# Fitting a minibinder to a bacterial nucleotidyltransferase family protein

How can a small helical protein cover an oily surface without stranding the polar groups around it? This site on a bacterial nucleotidyltransferase family protein presents aromatic and aliphatic side chains alongside hydroxyls, charges and exposed backbone. Burying the nonpolar groups is generally favorable, while any polar group taken out of water needs a new partner.

Target sequence: MRYCNALVEGFRVENQTVLSKAFIKQTLLDNRQTLRKYGVKRIGLFGSYVRGTATVASDIDFLVELERLTFRDYMGLALFLEDLFQKDVDLVTPTSIKPGFKPYIEKEIEYVTEL

Starting binder, 93 residues: SMFRRLLENMMRAGVPIPPDEAFALLVKHQVDLFDEAERYARRGLTPEEAARRLLERAPEDLKREISPGYLRGIFLVMAKLVLEEVRAERAAQ

Backbone model:
Amino acid sequence: MRYCNALVEGFRVENQTVLSKAFIKQTLLDNRQTLRKYGVKRIGLFGSYVRGTATVASDIDFLVELERLTFRDYMGLALFLEDLFQKDVDLVTPTSIKPGFKPYIEKEIEYVTEL
Amino acid sequence: SMFRRLLENMMRAGVPIPPDEAFALLVKHQVDLFDEAERYARRGLTPEEAARRLLERAPEDLKREISPGYLRGIFLVMAKLVLEEVRAERAAQ
């Protein structure tokens, strides 16, 4: 009963589970055509999901390089990823990274390499 | 994320989303702007006072692309959002 209820309710409450970084990266790869539609040149995972410290409350941190930084592509990508993972996402662009924070992100970033 | 919530709240408030070039500048400065807005909220400034200070200190490239009245509108939405988050954090403590 516990596992059966979790499967049914897990379909409704997916954002209450901690997604693995392997799952996130594979899911991005499986959706690479949609990512390319939004102009994604490169996308990487960082933060708590890479460090293994994520909780059910943790947002997924992505560093994303877009062909064109437009509202349509930025918001479209954000909404797509949030729907895909059933989690809030934080899309960080190279231009928004403070210089002092850049080495910390670069140290832990894990890019999806086969886009 | 706080930036996505800003955009959603701007749309609800009737504050237009800036066009491509100005949008990119808003994204570029978002972290510094949100950090500044948070400092004002924690100091007890109203959203109106915080928006005025954000406009006064706004990056020059942003001010060249977005008119002062429009930019103040964006900053007011931002300041209200940030104050809401600070209040929610304090209520949870």

All structures and binding effects here are inferred by computation rather than observed. Each round makes one or more replacements in the baseline, the best design so far. Residues belong to the binder unless identified as the target's.

## Round 1: F23M

F23M: keep or toss, binding-wise?

Prediction: Toss; binding worsens sharply. F23, in helix 2, lies against target L69, T70, F71 and Y74. With methionine, the binder has no reliably modelled placement, suggesting that a flexible chain cannot stand in for the flat ring.

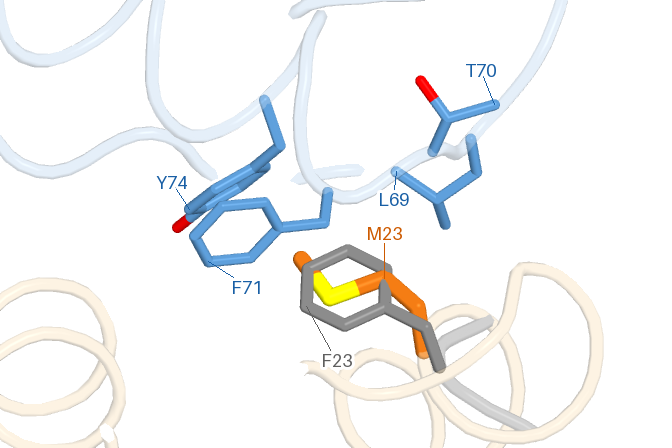
F23M, with the old side chain gray, the new one orange, and target L69, T70, F71 and Y74 blue. Throughout, dashed lines are the polar contacts of just the one model drawn; only those that persist from model to model count as bonds in the text.

## Round 2: A24M

Would you expect A24M to help this binder engage the target?

Prediction: No, it should hinder engagement. Both alanine and methionine touch target L69 from helix 2. The longer side chain finds no additional partner and may be awkward to accommodate, so A24 stays.

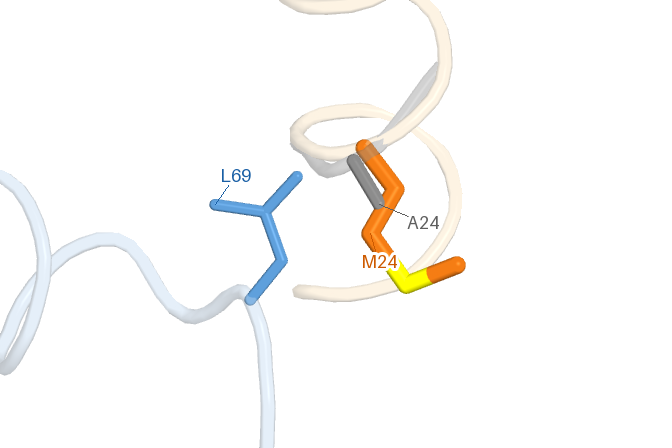
A24M beside target L69.

## Round 3: F3M

Does F3M leave binding intact?

Prediction: Yes, and it should improve it. In helix 1, methionine preserves phenylalanine's contact with target Y74, while the backbone of S1 gains a hydrogen bond to target E82. A more pliable side chain may let the binder's N-terminus settle against the surface. F3M enters the baseline.

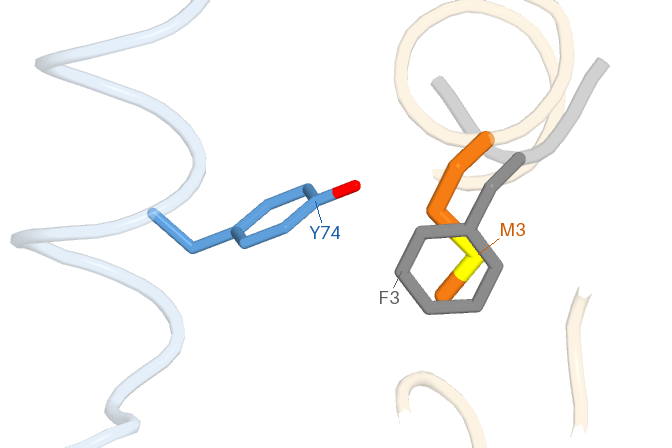
F3M beside target Y74.

## Round 4: F23N

How does F23N affect the binder's recognition of the target?

Prediction: Recognition suffers greatly. Asparagine puts a short, polar amide where the ring meets target L69, T70, F71 and Y74, and no dependable bound arrangement emerges. It probably covers too little of this largely nonpolar patch. F23 stays.

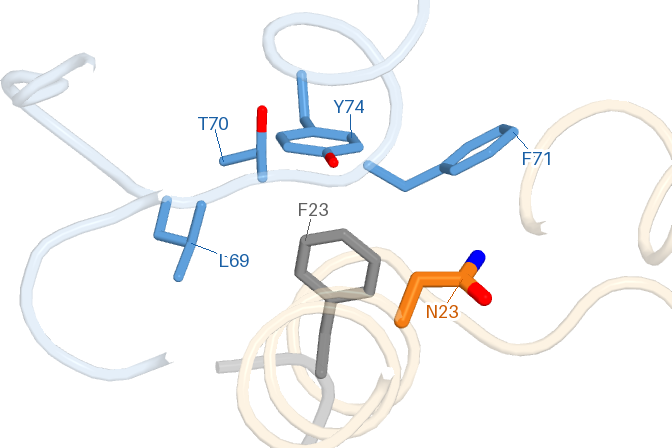
F23N with target L69, T70, F71 and Y74.

## Round 5: D20L

Is D20L likely to make the binder stickier toward the target?

Prediction: No, likely much less sticky. In the baseline, D20 of helix 2 forms a salt bridge with target R68 and rests against target T70. Leucine only grazes target R68, L69 and T70. It appears to surrender a charge pair without gaining useful packing, and is discarded.

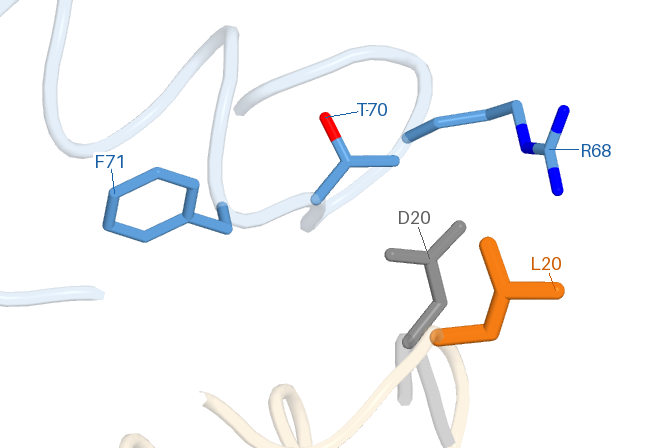
D20L near target R68, T70 and F71.

## Round 6: S1D+R4Y+R5K+D35Y

What's the binding outcome of S1D+R4Y+R5K+D35Y?

Prediction: A large reduction, with no trustworthy placement of the binder. In the baseline, R4 of helix 1 lies along target M75, L79 and E82 and pairs with that glutamate's charge. The S1 backbone also bonds to target E82, D35 of helix 2 pairs with target K98, and R5 has no lasting partner.

Removing salt bridges while bringing an aspartate near a glutamate could explain the loss, but no single replacement can be blamed. None is kept.

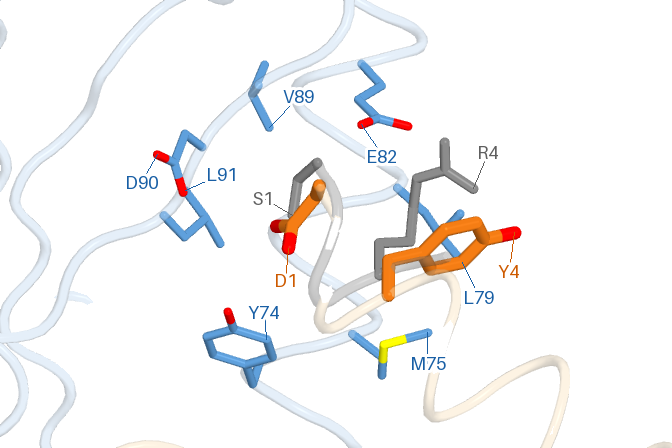
R4Y and S1D with target Y74, M75, L79, E82, V89, D90 and L91.

## Round 7: L7W

L7W: keep or toss, as far as binding goes?

Prediction: Keep; binding improves. L7, in helix 1, touches target F71, Y74 and M75. Tryptophan gives up the tyrosine contact, but its broad indole may cover the remaining nonpolar pair better. Elsewhere, P18 now meets target F71, D20 hydrogen-bonds to that residue's backbone, and the V27 backbone bonds to target S96. The baseline becomes F3M+L7W.

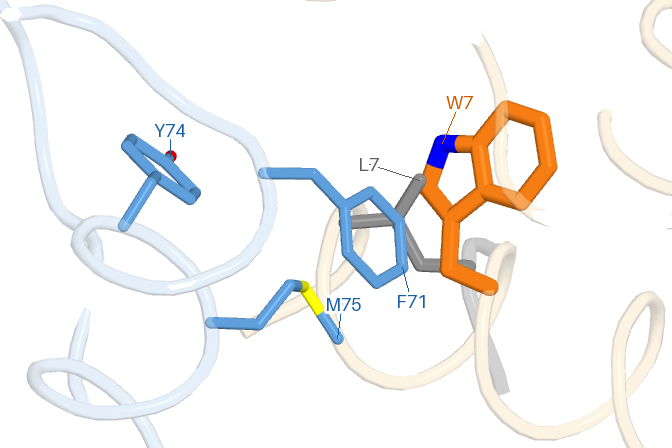
L7W with target F71, Y74 and M75.

## Round 8: F23N

With W7 in place, would you expect F23N to help engagement?

Prediction: No, it should severely hinder it. F23 now contacts target T70, F71 and Y74, and asparagine again leaves the binder's position uncertain. Tryptophan apparently cannot compensate for the missing ring, so the baseline stands.

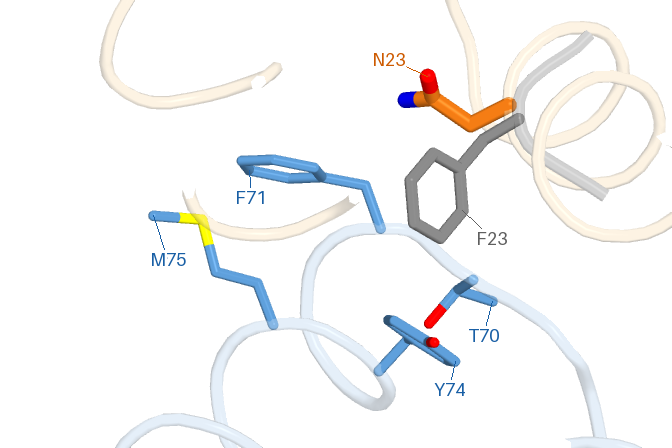
F23N with target T70, F71, Y74 and M75.

## Round 9: S1K

Does S1K leave binding intact?

Prediction: No, it should impair binding. The N-terminal residue keeps its backbone-to-backbone hydrogen bond with target V89. As lysine, it touches target D88, and its backbone bonds to target D90 in place of target E82. The new contacts seem not to repay the one lost, and S1 stays.

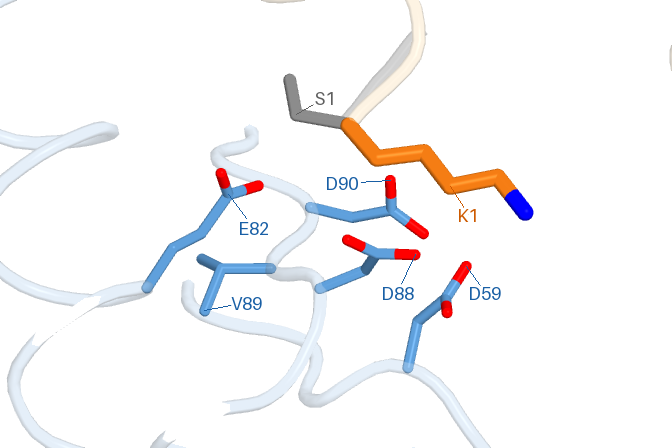
S1K with target D59, E82, D88, V89 and D90.

## Round 10: F23M

What does F23M do to recognition on the present baseline?

Prediction: Recognition suffers badly. Methionine reaches target F71 but lets go of target T70 and Y74. P18 also parts from target F71, and V27 loses both its contact with target T93 and its backbone bond to target S96. The ring may therefore help seat its neighbors, and it is retained.

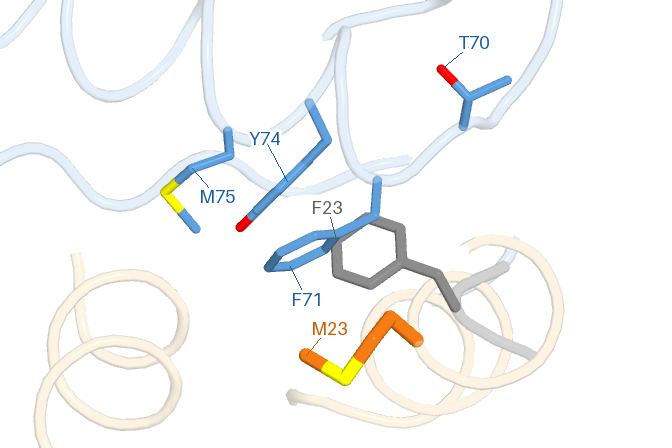
F23M with target T70, F71, Y74 and M75.

## Round 11: F23Y

Is F23Y likely to make the binder stickier?

Prediction: No, likely far less sticky. Tyrosine still meets target T70, F71 and Y74, yet P18 separates from target F71, and V27 from target T93 and S96. Aromatic character alone seems insufficient: the added hydroxyl may demand room or a polar partner that this spot lacks. F23 stays.

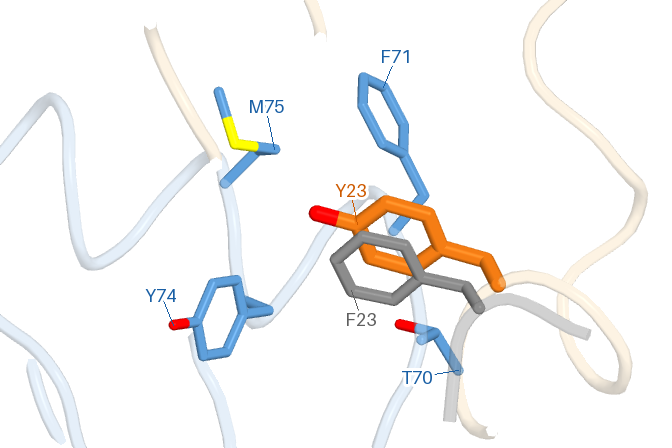
F23Y among target T70, F71, Y74 and M75.

## Round 12: W7F

What's the binding outcome of W7F?

Prediction: A steep reduction. Phenylalanine touches target F71 and M75 as tryptophan does, but P18 loses target F71. Hydrogen bonds from the V27 backbone to target S96 and from Q30 to target Y74 also disappear. The indole's size and shape plausibly support the wider fit, so W7 remains.

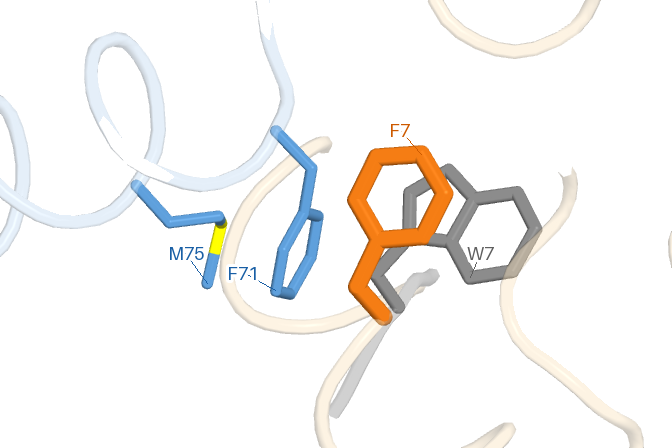
W7F beside target F71 and M75.

## Round 13: K28Y

K28Y: keep or toss, binding-wise?

Prediction: Toss; binding worsens greatly. Either side chain leans on target T95 from helix 2, but with tyrosine, neighboring V27 loses its packing against target T93 and its backbone bond to target S96. A rigid ring may disturb how the helix meets this polar stretch.

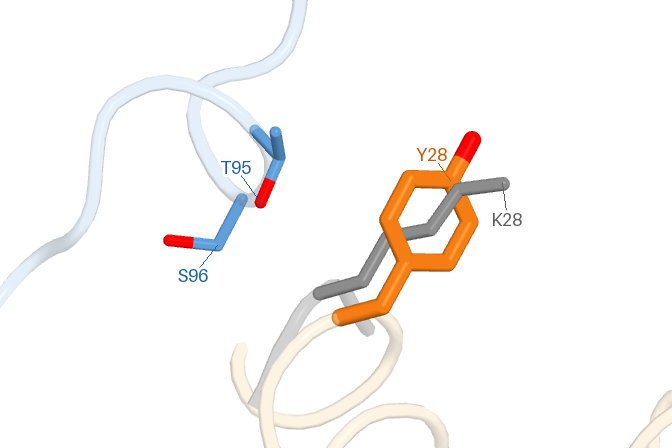
K28Y near target T95 and S96.

## Round 14: A24Y

Would you expect A24Y to help the binder engage?

Prediction: No, it should strongly hinder engagement. Tyrosine keeps alanine's contact with target L69 and extends to target T95. However, hydrogen bonds vanish between D20 and the target F71 backbone, and between the V27 backbone and target S96. As with methionine, extra bulk probably fits poorly here, and A24 stays.

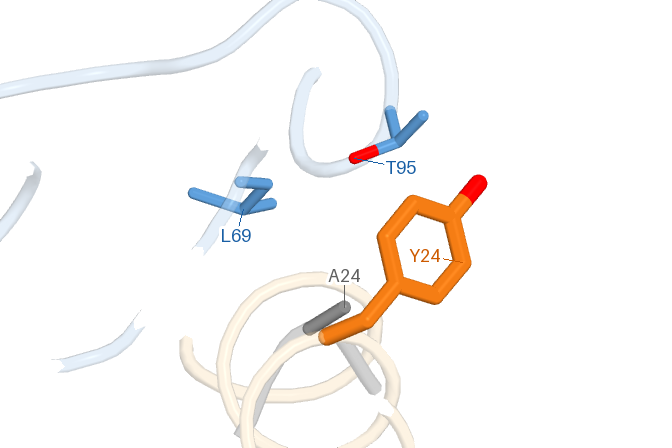
A24Y with target L69 and T95.

## Round 15: M2I

Does binding survive M2I intact?

Prediction: No, it is heavily impaired. Both residues only brush target D90 from helix 1, so the direct contacts do not explain the result. Farther away, hydrogen bonds are lost from the V27 backbone to target S96 and from Q30 to the target L91 backbone. M2 is retained.

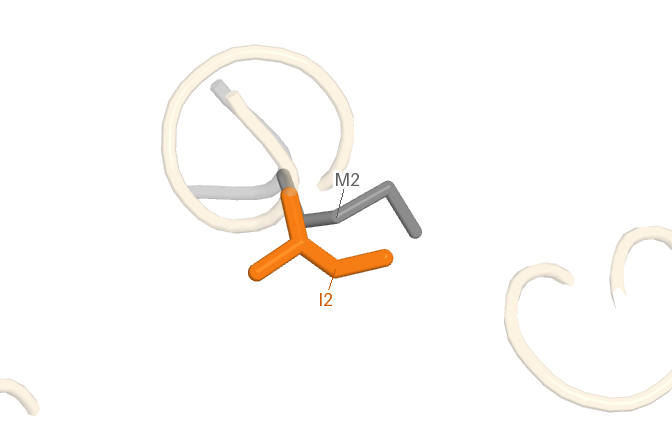
M2I, with no target residue near enough to be drawn.

## Round 16: M3F+W7L+K28E+K80R

How well does the binder recognize the target after M3F+W7L+K28E+K80R?

Prediction: Recognition suffers severely. Position 3 still touches target Y74, position 7 target F71 and M75, and position 28 target T95. Position 80, in helix 5, has no stable contact either way. Elsewhere, P18 loses target F71, D20 loses its bond to that residue's backbone, and V27 leaves target Y74.

Undoing the earlier favorable replacements probably contributes, though their effects cannot be separated from those of K28E and K80R. The baseline is unchanged.

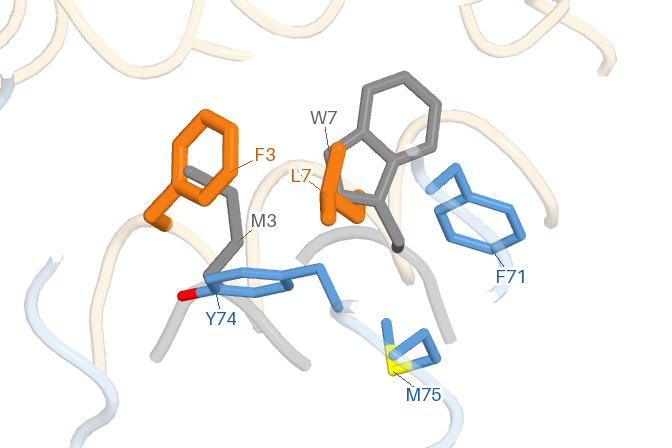
W7L and M3F with target F71, Y74 and M75.

## Round 17: V31I+D32Q+K63R+R90E

Is V31I+D32Q+K63R+R90E likely to make the binder stickier?

Prediction: Yes, likely stickier. In helix 2, V31 scarcely reaches target S96, whereas I31 rests on target V92. D32Q gives up a salt bridge to target K98 without finding another partner. Positions 63 and 90, in helices 4 and 5, make no persistent target contact before or after.

The new aliphatic packing is a plausible benefit, but the gain belongs to the whole set, which joins the baseline.

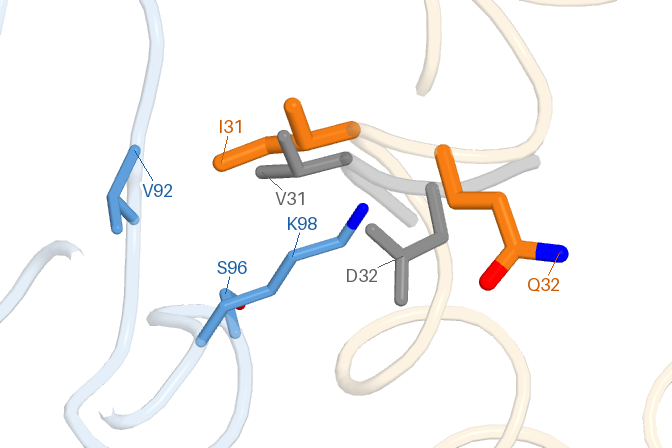
V31I and D32Q with target V92, S96 and K98.

## Round 18: F23M

What's the binding outcome of F23M on this baseline?

Prediction: A large reduction. F23 spans target T70, F71, Y74 and M75, while methionine holds only target F71. R4 gains a salt bridge to target D88 but stops packing against target E82. D20 gains contact with target F71 and a hydrogen bond to the target R72 backbone, while M11 and I17 both lose target F71. The interface seems to rearrange at the expense of its nonpolar center, so F23 stays.

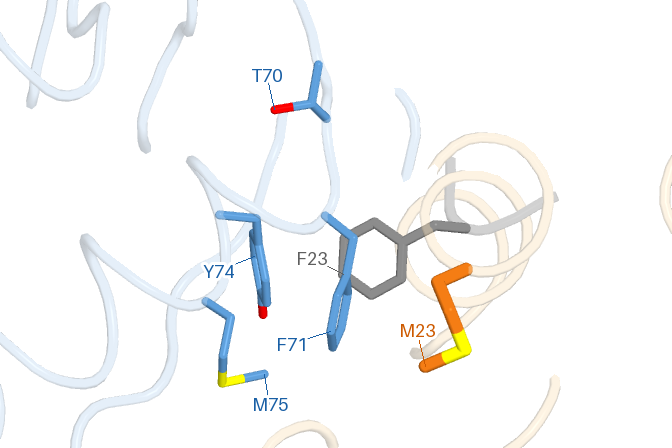
F23M beside target T70, F71, Y74 and M75.

## The resulting design

The best design overall carries F3M+L7W+V31I+D32Q+K63R+R90E. It is predicted to bind far better than the starting binder, and its interface is modelled with confidence.

Final sequence: SMMRRLWENMMRAGVPIPPDEAFALLVKHQIQLFDEAERYARRGLTPEEAARRLLERAPEDLRREISPGYLRGIFLVMAKLVLEEVRAEEAAQ

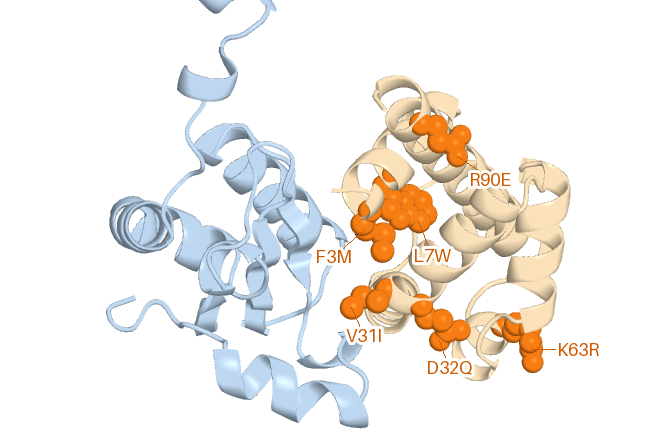
The whole final complex, with the target pale blue, the binder pale orange and side chains that differ from the start as orange spheres.

## What this target wants from a binder

The predictions favor a closely fitted nonpolar cover over target F71, Y74 and M75. Phenylalanine at binder position 23 is central, faring far better than methionine, asparagine or even tyrosine. Tryptophan is preferred to leucine or phenylalanine at 7, and methionine to phenylalanine at 3. M11, I17 and P18 complete the packing around target F71.

Around that center, the favored design keeps polar partners: S1 and R4 at target E82, D20 at the target F71 backbone, and Q30 at target Y74, S96 and the L91 backbone. Along helix 2, the predictions favor small alanine at 24 and flexible lysine over tyrosine at 28. Isoleucine at 31 is supported only as part of a set, which also suggests that the salt bridge from position 32 to target K98 is dispensable.

The predictions argue against bulk at 24, leucine in place of the carboxylate at 20, lysine at 1 and isoleucine at 2. They also discourage judging a replacement by its own contacts alone. Several large predicted losses keep their immediate partners while breaking interactions elsewhere, most often the hydrogen bond between the binder's V27 backbone and target S96.